The binder covers a patch of a thioredoxin family protein from Gammaproteobacteria that is made mostly of loops, with exposed aromatic side chains and charged residues on the neighbouring helices. All structures and outcomes here are model predictions, and experiments might show something different.

Target sequence: MKIWIATVFILLSNTTFANVIKWNEDKINWWSYEKGLQIAEQEKKPILLVFYANWCGASKRYGKVFYDQEVVDLSKKFIMIKVNVNEEEELSLEYGVRYIPMTLFLDSQSNIQTDMRSSSSEHPFNLNEENPKELLRLMKKVQYKLNEIPSKPKVILMND

Starting binder, 63 residues: MSEPRRKAKELLERYRRMSPSQKEAYLRRMGLGPADFDIDPEEETDEELEEFYRFFEEARRRQ

Backbone model:
């Protein structure tokens, strides 16, 4: 009976071809979207939000950027959230995700910081996936913007 | 070949046959980037290829 042997071989082949991106989960505490928003508000921390797909080669390379030690160290000042676009289709639509990987920075009140952009004008939230320099620059820029310039209370401004 | 794998390979083949200027126009129209076609179908499971195809179909529908 050769069918039994073929079945075992197929199962072994499937395990060797799985391409699940690793985001340095041993060193970086990644939150789910809903819980991450809650924790960010409670701890008054900015958010780094990544949209990705496991089949995406650029996403696979980008995941390796998060192994950089300076990225790991800075990540402790952020609430880190990653979203698989195939698992969270409606959420991805709400954020207007049309290209991946996509990185957004939010303040602790979940306001998108649209000025935190890649040097590319056509894909401003597709950060360099081959080295950490651009990600580090933006993480530091967010820290400067949000830690040294407190959010203005809207009630005081009475802008309606 | 499975249906998801066939569909993904057909989509990739159509994209790969485009000239550089055709790719640029296509990506702009679809609201996509070249990274969205950065996939090796021989390294992915049928489930992942179905996810790739679904991502593309959603981008297409929003045009």
């Amino acid at each position: 009976m050769k069918i039994w042997i073929a079945t075992v071989f197929i199962l072994l082949s499937n395990t060797t071809f799985a391409n699940v991106i690793k985001w340095n989960e041993d060193k970086i505490n990644w939150w789910s979207y809903e819980k991450g928003l809650q924790i960010a508000e409670q701890e008054k921390k900015p958010i780094l939000l990544v949209f990705y797909a496991n089949w995406c080669g650029a996403s696979k390379r980008y995941g390796k950027v998060f192994y950089d030690q300076e990225v790991v160290d800075l990540s402790k000042k952020f609430i880190m959230i990653k979203v698989n676009v195939n698992e969270e289709e409606e959420l991805s639509l709400e954020y207007g995700v049309r290209y991946i990987p996509m990185t957004l920075f939010l303040d602790s009140q979940s306001n998108i910081q649209t000025d935190m952009r890649s040097s590319s004008s056509e894909h401003p939230f597709n950060l360099n996936e081959e080295n950490p320099k651009e990600l580090l620059r933006l993480m530091k820029k967010v820290q400067y913007k949000l830690n040294e310039i407190p959010s203005k209370p809207k009630v005081i401004l009475m802008n309606d | 070949m499975s249906e998801p794998r066939r569909k993904a390979k057909e989509l990739l083949e159509r994209y790969r046959r485009m000239s550089p200027s055709q790719k640029e126009a296509y990506l702009r129209r679809m609201g996509l980037g070249p990274a969205d076609f950065d996939i090796d179908p021989e390294e992915e499971t049928d489930e992942e290829l179905e996810e790739f195809y679904r991502f593309f179909e959603e981008a297409r529908r929003r045009q």

Every swap is in the binder and is judged against the parent, the best design so far.

## Trial 1: position 55

Binder F55, in helix 3, rests against target W55, V85 and I100. In the model, does F to L at position 55 tighten or loosen the complex?

It loosens it, and the swap is dropped. The variant cannot be placed reliably, but leucine may be too small to span these three hydrophobic residues.

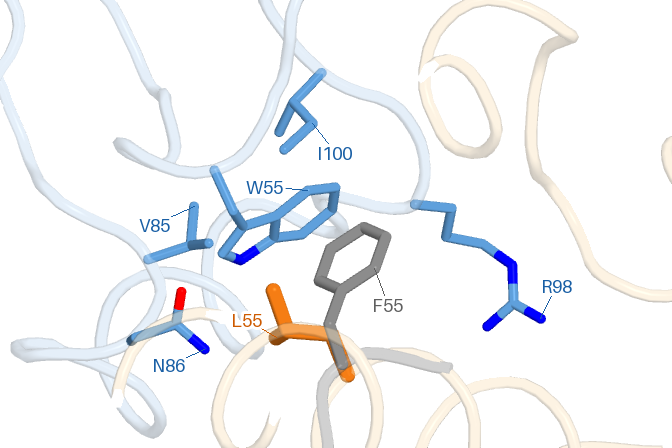
F to L at position 55, overlaid on the parent's pose near target W55, V85 and I100, with the old side chain gray, the new one orange and target residues blue. Only one of the repeated predictions is pictured each time, with dashes for its possible hydrogen bonds; a bond that most other predictions lack is treated as absent in the text.

## Trial 2: position 52

Binder F52, also in helix 3, lies against target W55. Does F to Y at position 52 strengthen the predicted hold?

No, predicted binding gets weaker, and the parent stays. The pose is uncertain, though the added hydroxyl may be unwelcome in a hydrophobic contact.

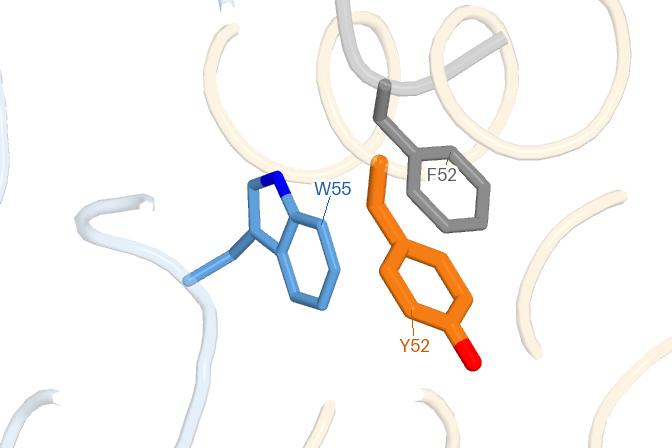
F to Y at position 52, beside target W55.

## Trial 3: position 62

Binder R62, late in helix 3, touches target L93 and sits near the like charge of target R98. How does R to M at position 62 look for binding?

Unremarkable: predicted binding is about unchanged, and the swap is left behind. Removing the repulsion brings no evident benefit, and no dependable pose shows why.

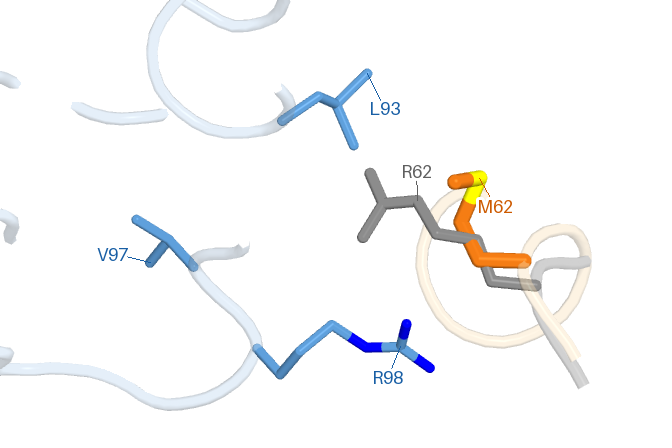
R to M at position 62, with target L93, V97 and R98.

## Trial 4: position 35

Binder A35, in a loop, only grazes target C56, A58, I100 and N126. Does A to S at position 35 lose or gain predicted affinity?

It gains, and the variant becomes the parent. Serine hydrogen-bonds to the backbone of target I100, probably anchoring the loop with little added bulk. Binder E44 also gains a hydrogen bond to target N19, and a backbone bond to target R98 passes from binder M30 to G31.

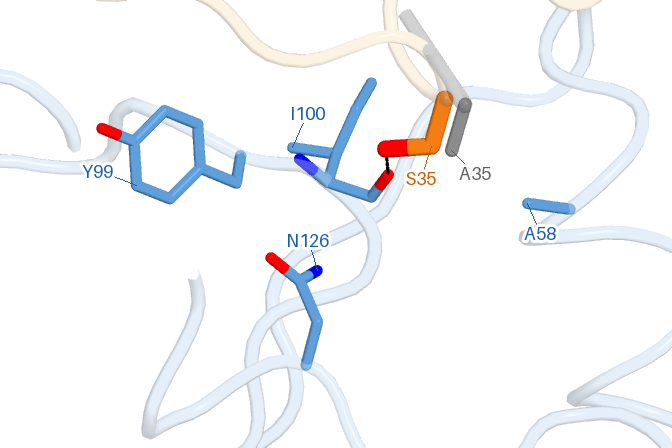
A to S at position 35, with target A58, Y99, I100 and N126.

## Trial 5: position 48

Binder E48, in helix 3, leans on target N19. Does E to Q at position 48 make the modelled complex tighter or looser?

Tighter, so the swap is carried forward. Glutamine keeps that contact and hydrogen-bonds to the backbone of target W55, plausibly because its amide can donate a hydrogen where glutamate cannot. The gain comes even though binder E43 loses its backbone bond to target N19.

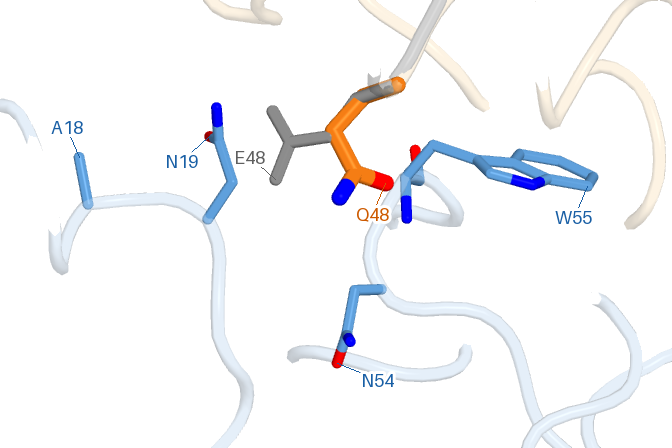
E to Q at position 48, with target N19, N54 and W55.

## Trial 6: positions 34, 44 and 58

In the binder's loop, P34 brushes target H123, while E44 hydrogen-bonds to target N19, touches W55 and forms a salt bridge with K60. Binder E58, in helix 3, has no lasting contact. Do P to N at position 34, E to F at position 44 and E to D at position 58 strengthen the predicted hold?

No, predicted binding gets much weaker, and the parent stays. No trustworthy pose emerges. Phenylalanine cannot form the salt bridge, but any of the swaps could contribute.

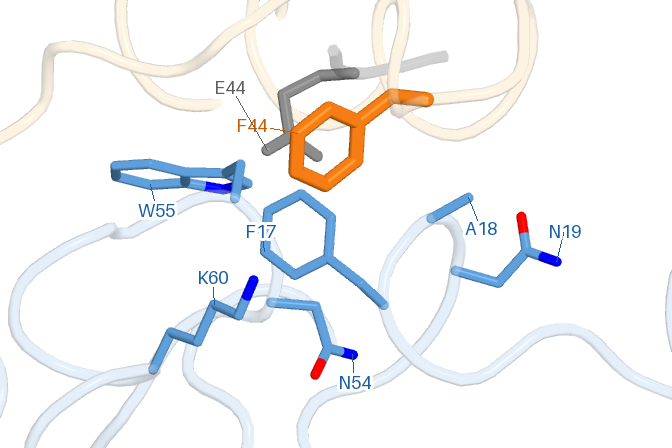
E to F at position 44, with target N19, W55 and K60.

## Trial 7: positions 43, 51 and 52

Binder E43 skims target N19, E51 lies against target N86 with a backbone hydrogen bond, and F52 meets target W55. How do E to G at position 43, E to L at position 51 and F to I at position 52 look for binding?

Very poor: predicted binding deteriorates sharply, and the set is discarded. The pose is uncertain. Losing the ring against the tryptophan and making the loop floppier with glycine are both possible causes.

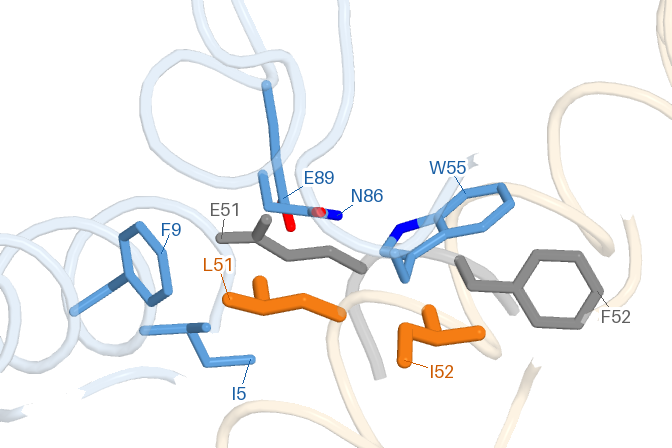
E to L at position 51 and F to I at position 52, with target W55, N86 and E89.

## Trial 8: positions 30, 43 and 52

Binder M30, in helix 2, just reaches target R98, E43 skims target N19, and F52 meets target W55. Do M to Y at position 30, E to L at position 43 and F to Y at position 52 lose or gain predicted affinity?

They lose a great deal, and none is kept. Binder Y30 finds no stable partner, while L43 and Y52 keep the old contacts. Binder Q48 shifts its hydrogen bond from the backbone of target W55 to that of N19. That shift may matter, and tyrosine at 52 is already unfavorable alone.

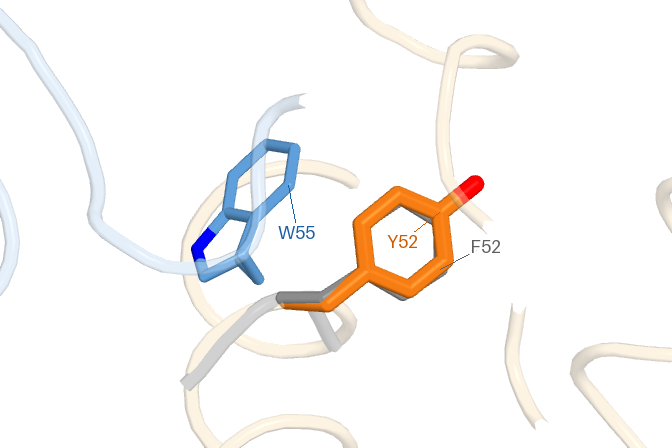
F to Y at position 52, next to target W55.

## Trial 9: positions 31, 38 and 51

Binder G31 lightly touches target R98 and Y99, and E51 meets target N86. Binder D38, in the loop, nestles against target G57, hydrogen-bonds to the G57 and A58 backbone, and forms a salt bridge with R61. In the model, do G to L at position 31, D to S at position 38 and E to Q at position 51 tighten or loosen the complex?

They loosen it greatly, and the parent stays. There is no reliable pose. Serine lacks the charge to pair with target R61, a plausible cost that this trial cannot isolate.

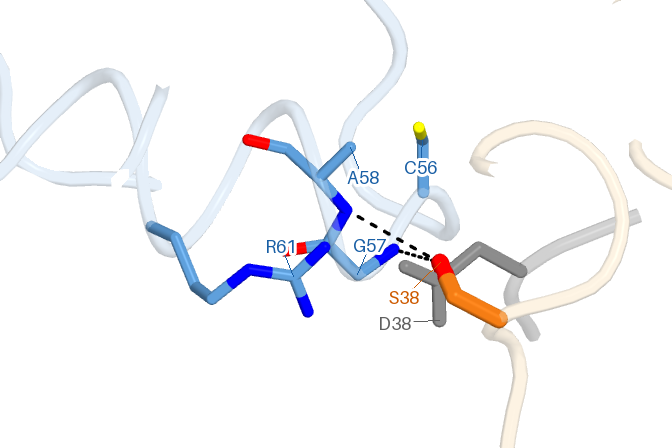
D to S at position 38, with target G57, A58 and R61.

## Trial 10: positions 37, 39 and 45

In the binder's loop, F37 has no lasting contact, I39 rests on target W55, and T45 grazes target N19. Do F to L at position 37, I to V at position 39 and T to S at position 45 strengthen the predicted hold?

Yes, predicted binding strengthens, and all three enter the parent. Binder V39 still rests on the tryptophan, while L37 and S45 make no consistent contact. The contacts do not explain the gain, and no single swap can claim it.

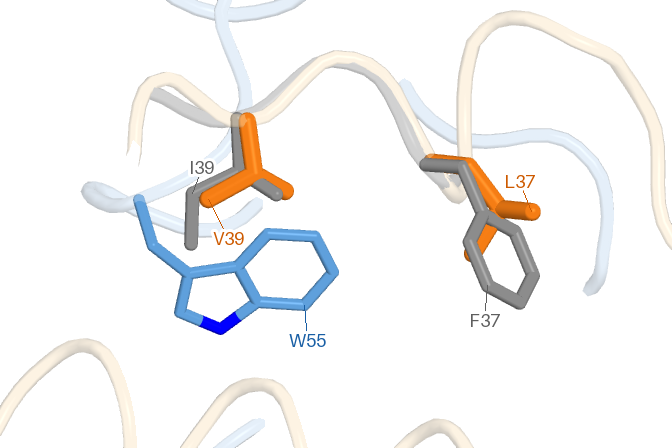
I to V at position 39 and F to L at position 37, with target W55.

## Trial 11: position 54

Binder R54, in helix 3, forms a salt bridge with target E89. How does R to N at position 54 look for binding?

Unremarkable, with predicted binding about the same, so arginine stays. Asparagine makes no lasting contact, and binder R62 no longer sits close to target R98. The bridge may be worth little, or the eased repulsion may offset its loss.

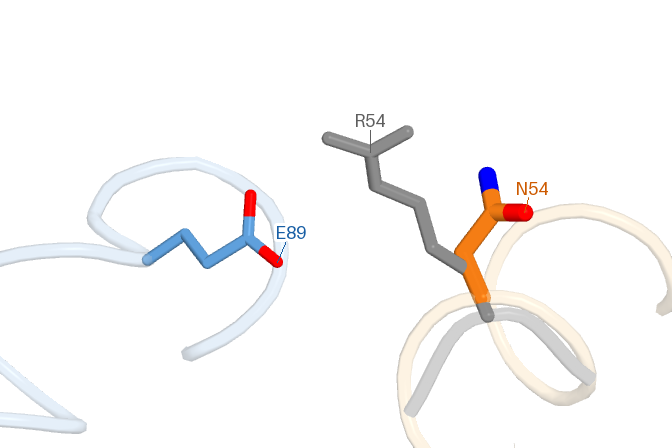
R to N at position 54, with target E89.

## Trial 12: positions 28, 44 and 48

Binder R28, in helix 2, forms a salt bridge with target E122. Binder E44 meets target W55 and K60, and Q48 bonds to the backbone of target W55. Do R to K at position 28, E to I at position 44 and Q to Y at position 48 lose or gain predicted affinity?

They lose heavily and are dropped. The binder adopts a different pose, with K28 against target N111 and neither I44 nor Y48 in regular contact. Removing polar anchors around target W55 may be what displaces it.

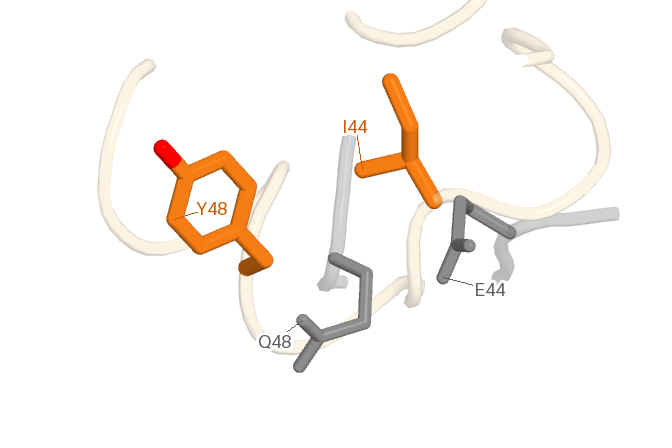
E to I at position 44 and Q to Y at position 48, with no target residue near enough to draw.

## Trial 13: position 36

Binder D36, in the loop, lies against target Y99 and hydrogen-bonds to the backbone of Y99 and I100. Does D to M at position 36 tighten or loosen the modelled complex?

It loosens it, and aspartate stays. Methionine touches target R98 and Y99, and binder M30 and A59 gain backbone bonds to R98. These apparently cannot replace the carboxylate's hold on the target backbone.

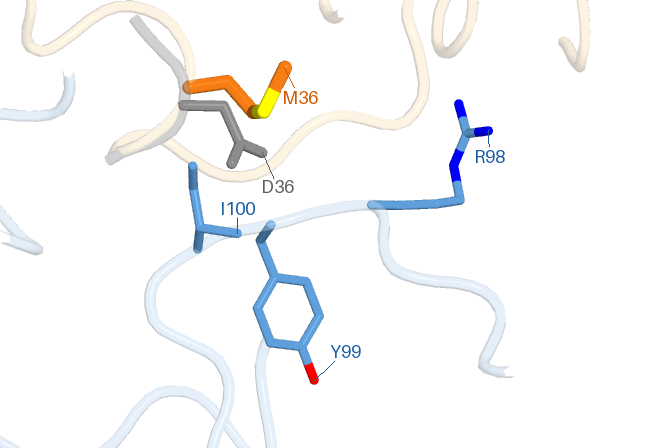
D to M at position 36, with target R98, Y99 and I100.

## Trial 14: positions 39, 44 and 63

Binder V39 and E44 both touch target W55, E44 pairs with target K60, and the terminal Q63 hydrogen-bonds to target R98. Do V to I at position 39, E to Y at position 44 and Q to R at position 63 strengthen the predicted hold?

No, predicted binding gets far weaker, and the parent stays. The pose is uncertain. Isoleucine merely restores the starting residue, so likelier causes are the missing acid at 44 or a new positive charge near target R98.

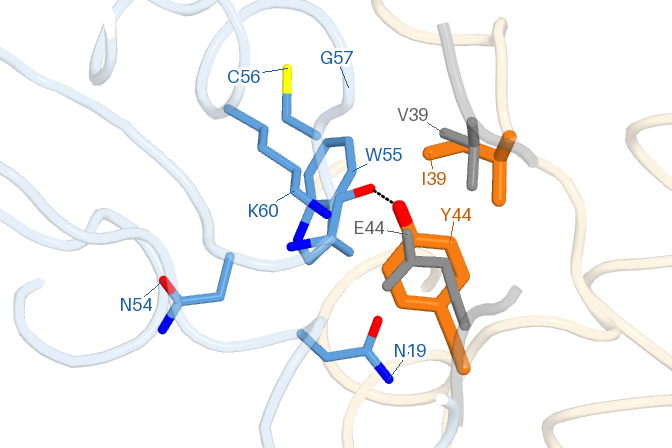
E to Y at position 44 and V to I at position 39, with target N19, W55 and K60.

## Trial 15: position 28

Binder R28 pairs with target E122. How does R to K at position 28 look for binding on its own?

Unremarkable: predicted binding hardly moves, and the swap is not kept. Lysine holds no lasting contact, so this bridge seems dispensable. That points to the other swaps, or the combination, as the cause of the loss in trial 12.

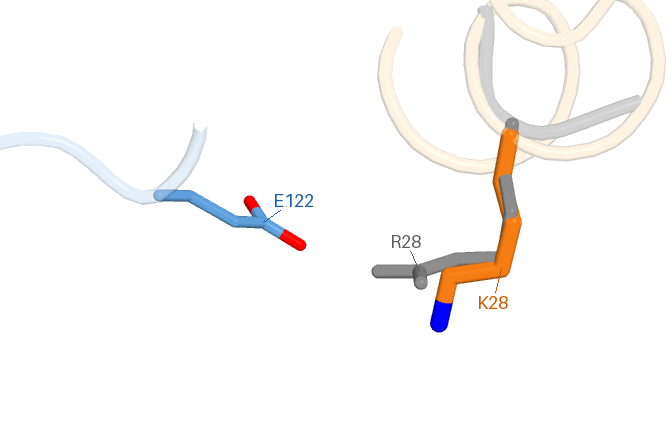
R to K at position 28, with target E122.

## Trial 16: positions 35, 36 and 44

Binder S35 and D36 both bond to the backbone of target I100, D36 also engages Y99, and E44 meets target W55 and K60. Do S to I at position 35, D to V at position 36 and E to I at position 44 lose or gain predicted affinity?

They lose a great deal and are discarded. Binder I35 touches target A58, I100 and N126, V36 touches Y99, and I44 touches W55, while binder F55 also reaches target V97 and R98. The extra packing seems a poor trade for the lost hydrogen bonds and salt bridge.

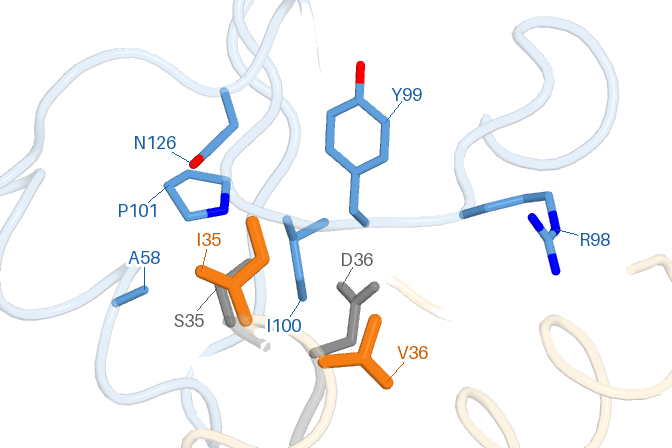
S to I at position 35 and D to V at position 36, with target A58, Y99, I100 and N126.

## The resulting design

The best design overall comes from trial 10. It carries A to S at position 35, F to L at 37, I to V at 39, T to S at 45 and E to Q at 48. Its interface is modelled with confidence, and its predicted binding is far better than the starting binder's.

Final binder: MSEPRRKAKELLERYRRMSPSQKEAYLRRMGLGPSDLDVDPEEESDEQLEEFYRFFEEARRRQ

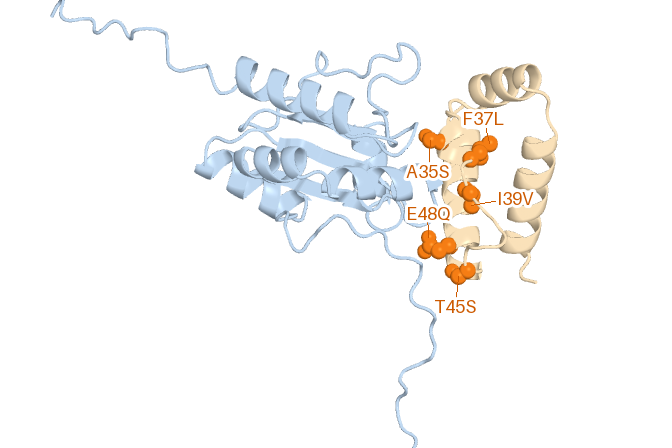
The whole final complex, with the target pale blue, the binder pale orange and side chains that differ from the start as orange spheres.

## What this target wants

The predictions favor a hydrophobic cluster around target W55, with phenylalanine at binder positions 52 and 55 and an aliphatic residue such as valine at 39. Tyrosine at 52 and leucine at 55 each weaken predicted binding.

Around that cluster, they favor polar side chains that bond to the target's backbone: serine at 35 for I100, aspartate at 36 for Y99 and I100, and glutamine at 48 for W55. Acids at binder 38 and 44, facing target R61 and K60, also look worth keeping, although they are only ever replaced alongside other swaps. Binder positions 28, 54 and 62 tolerate the single swaps tried. Above all, the predictions argue against trading the loop's polar anchors for hydrophobic side chains, even where those add packing.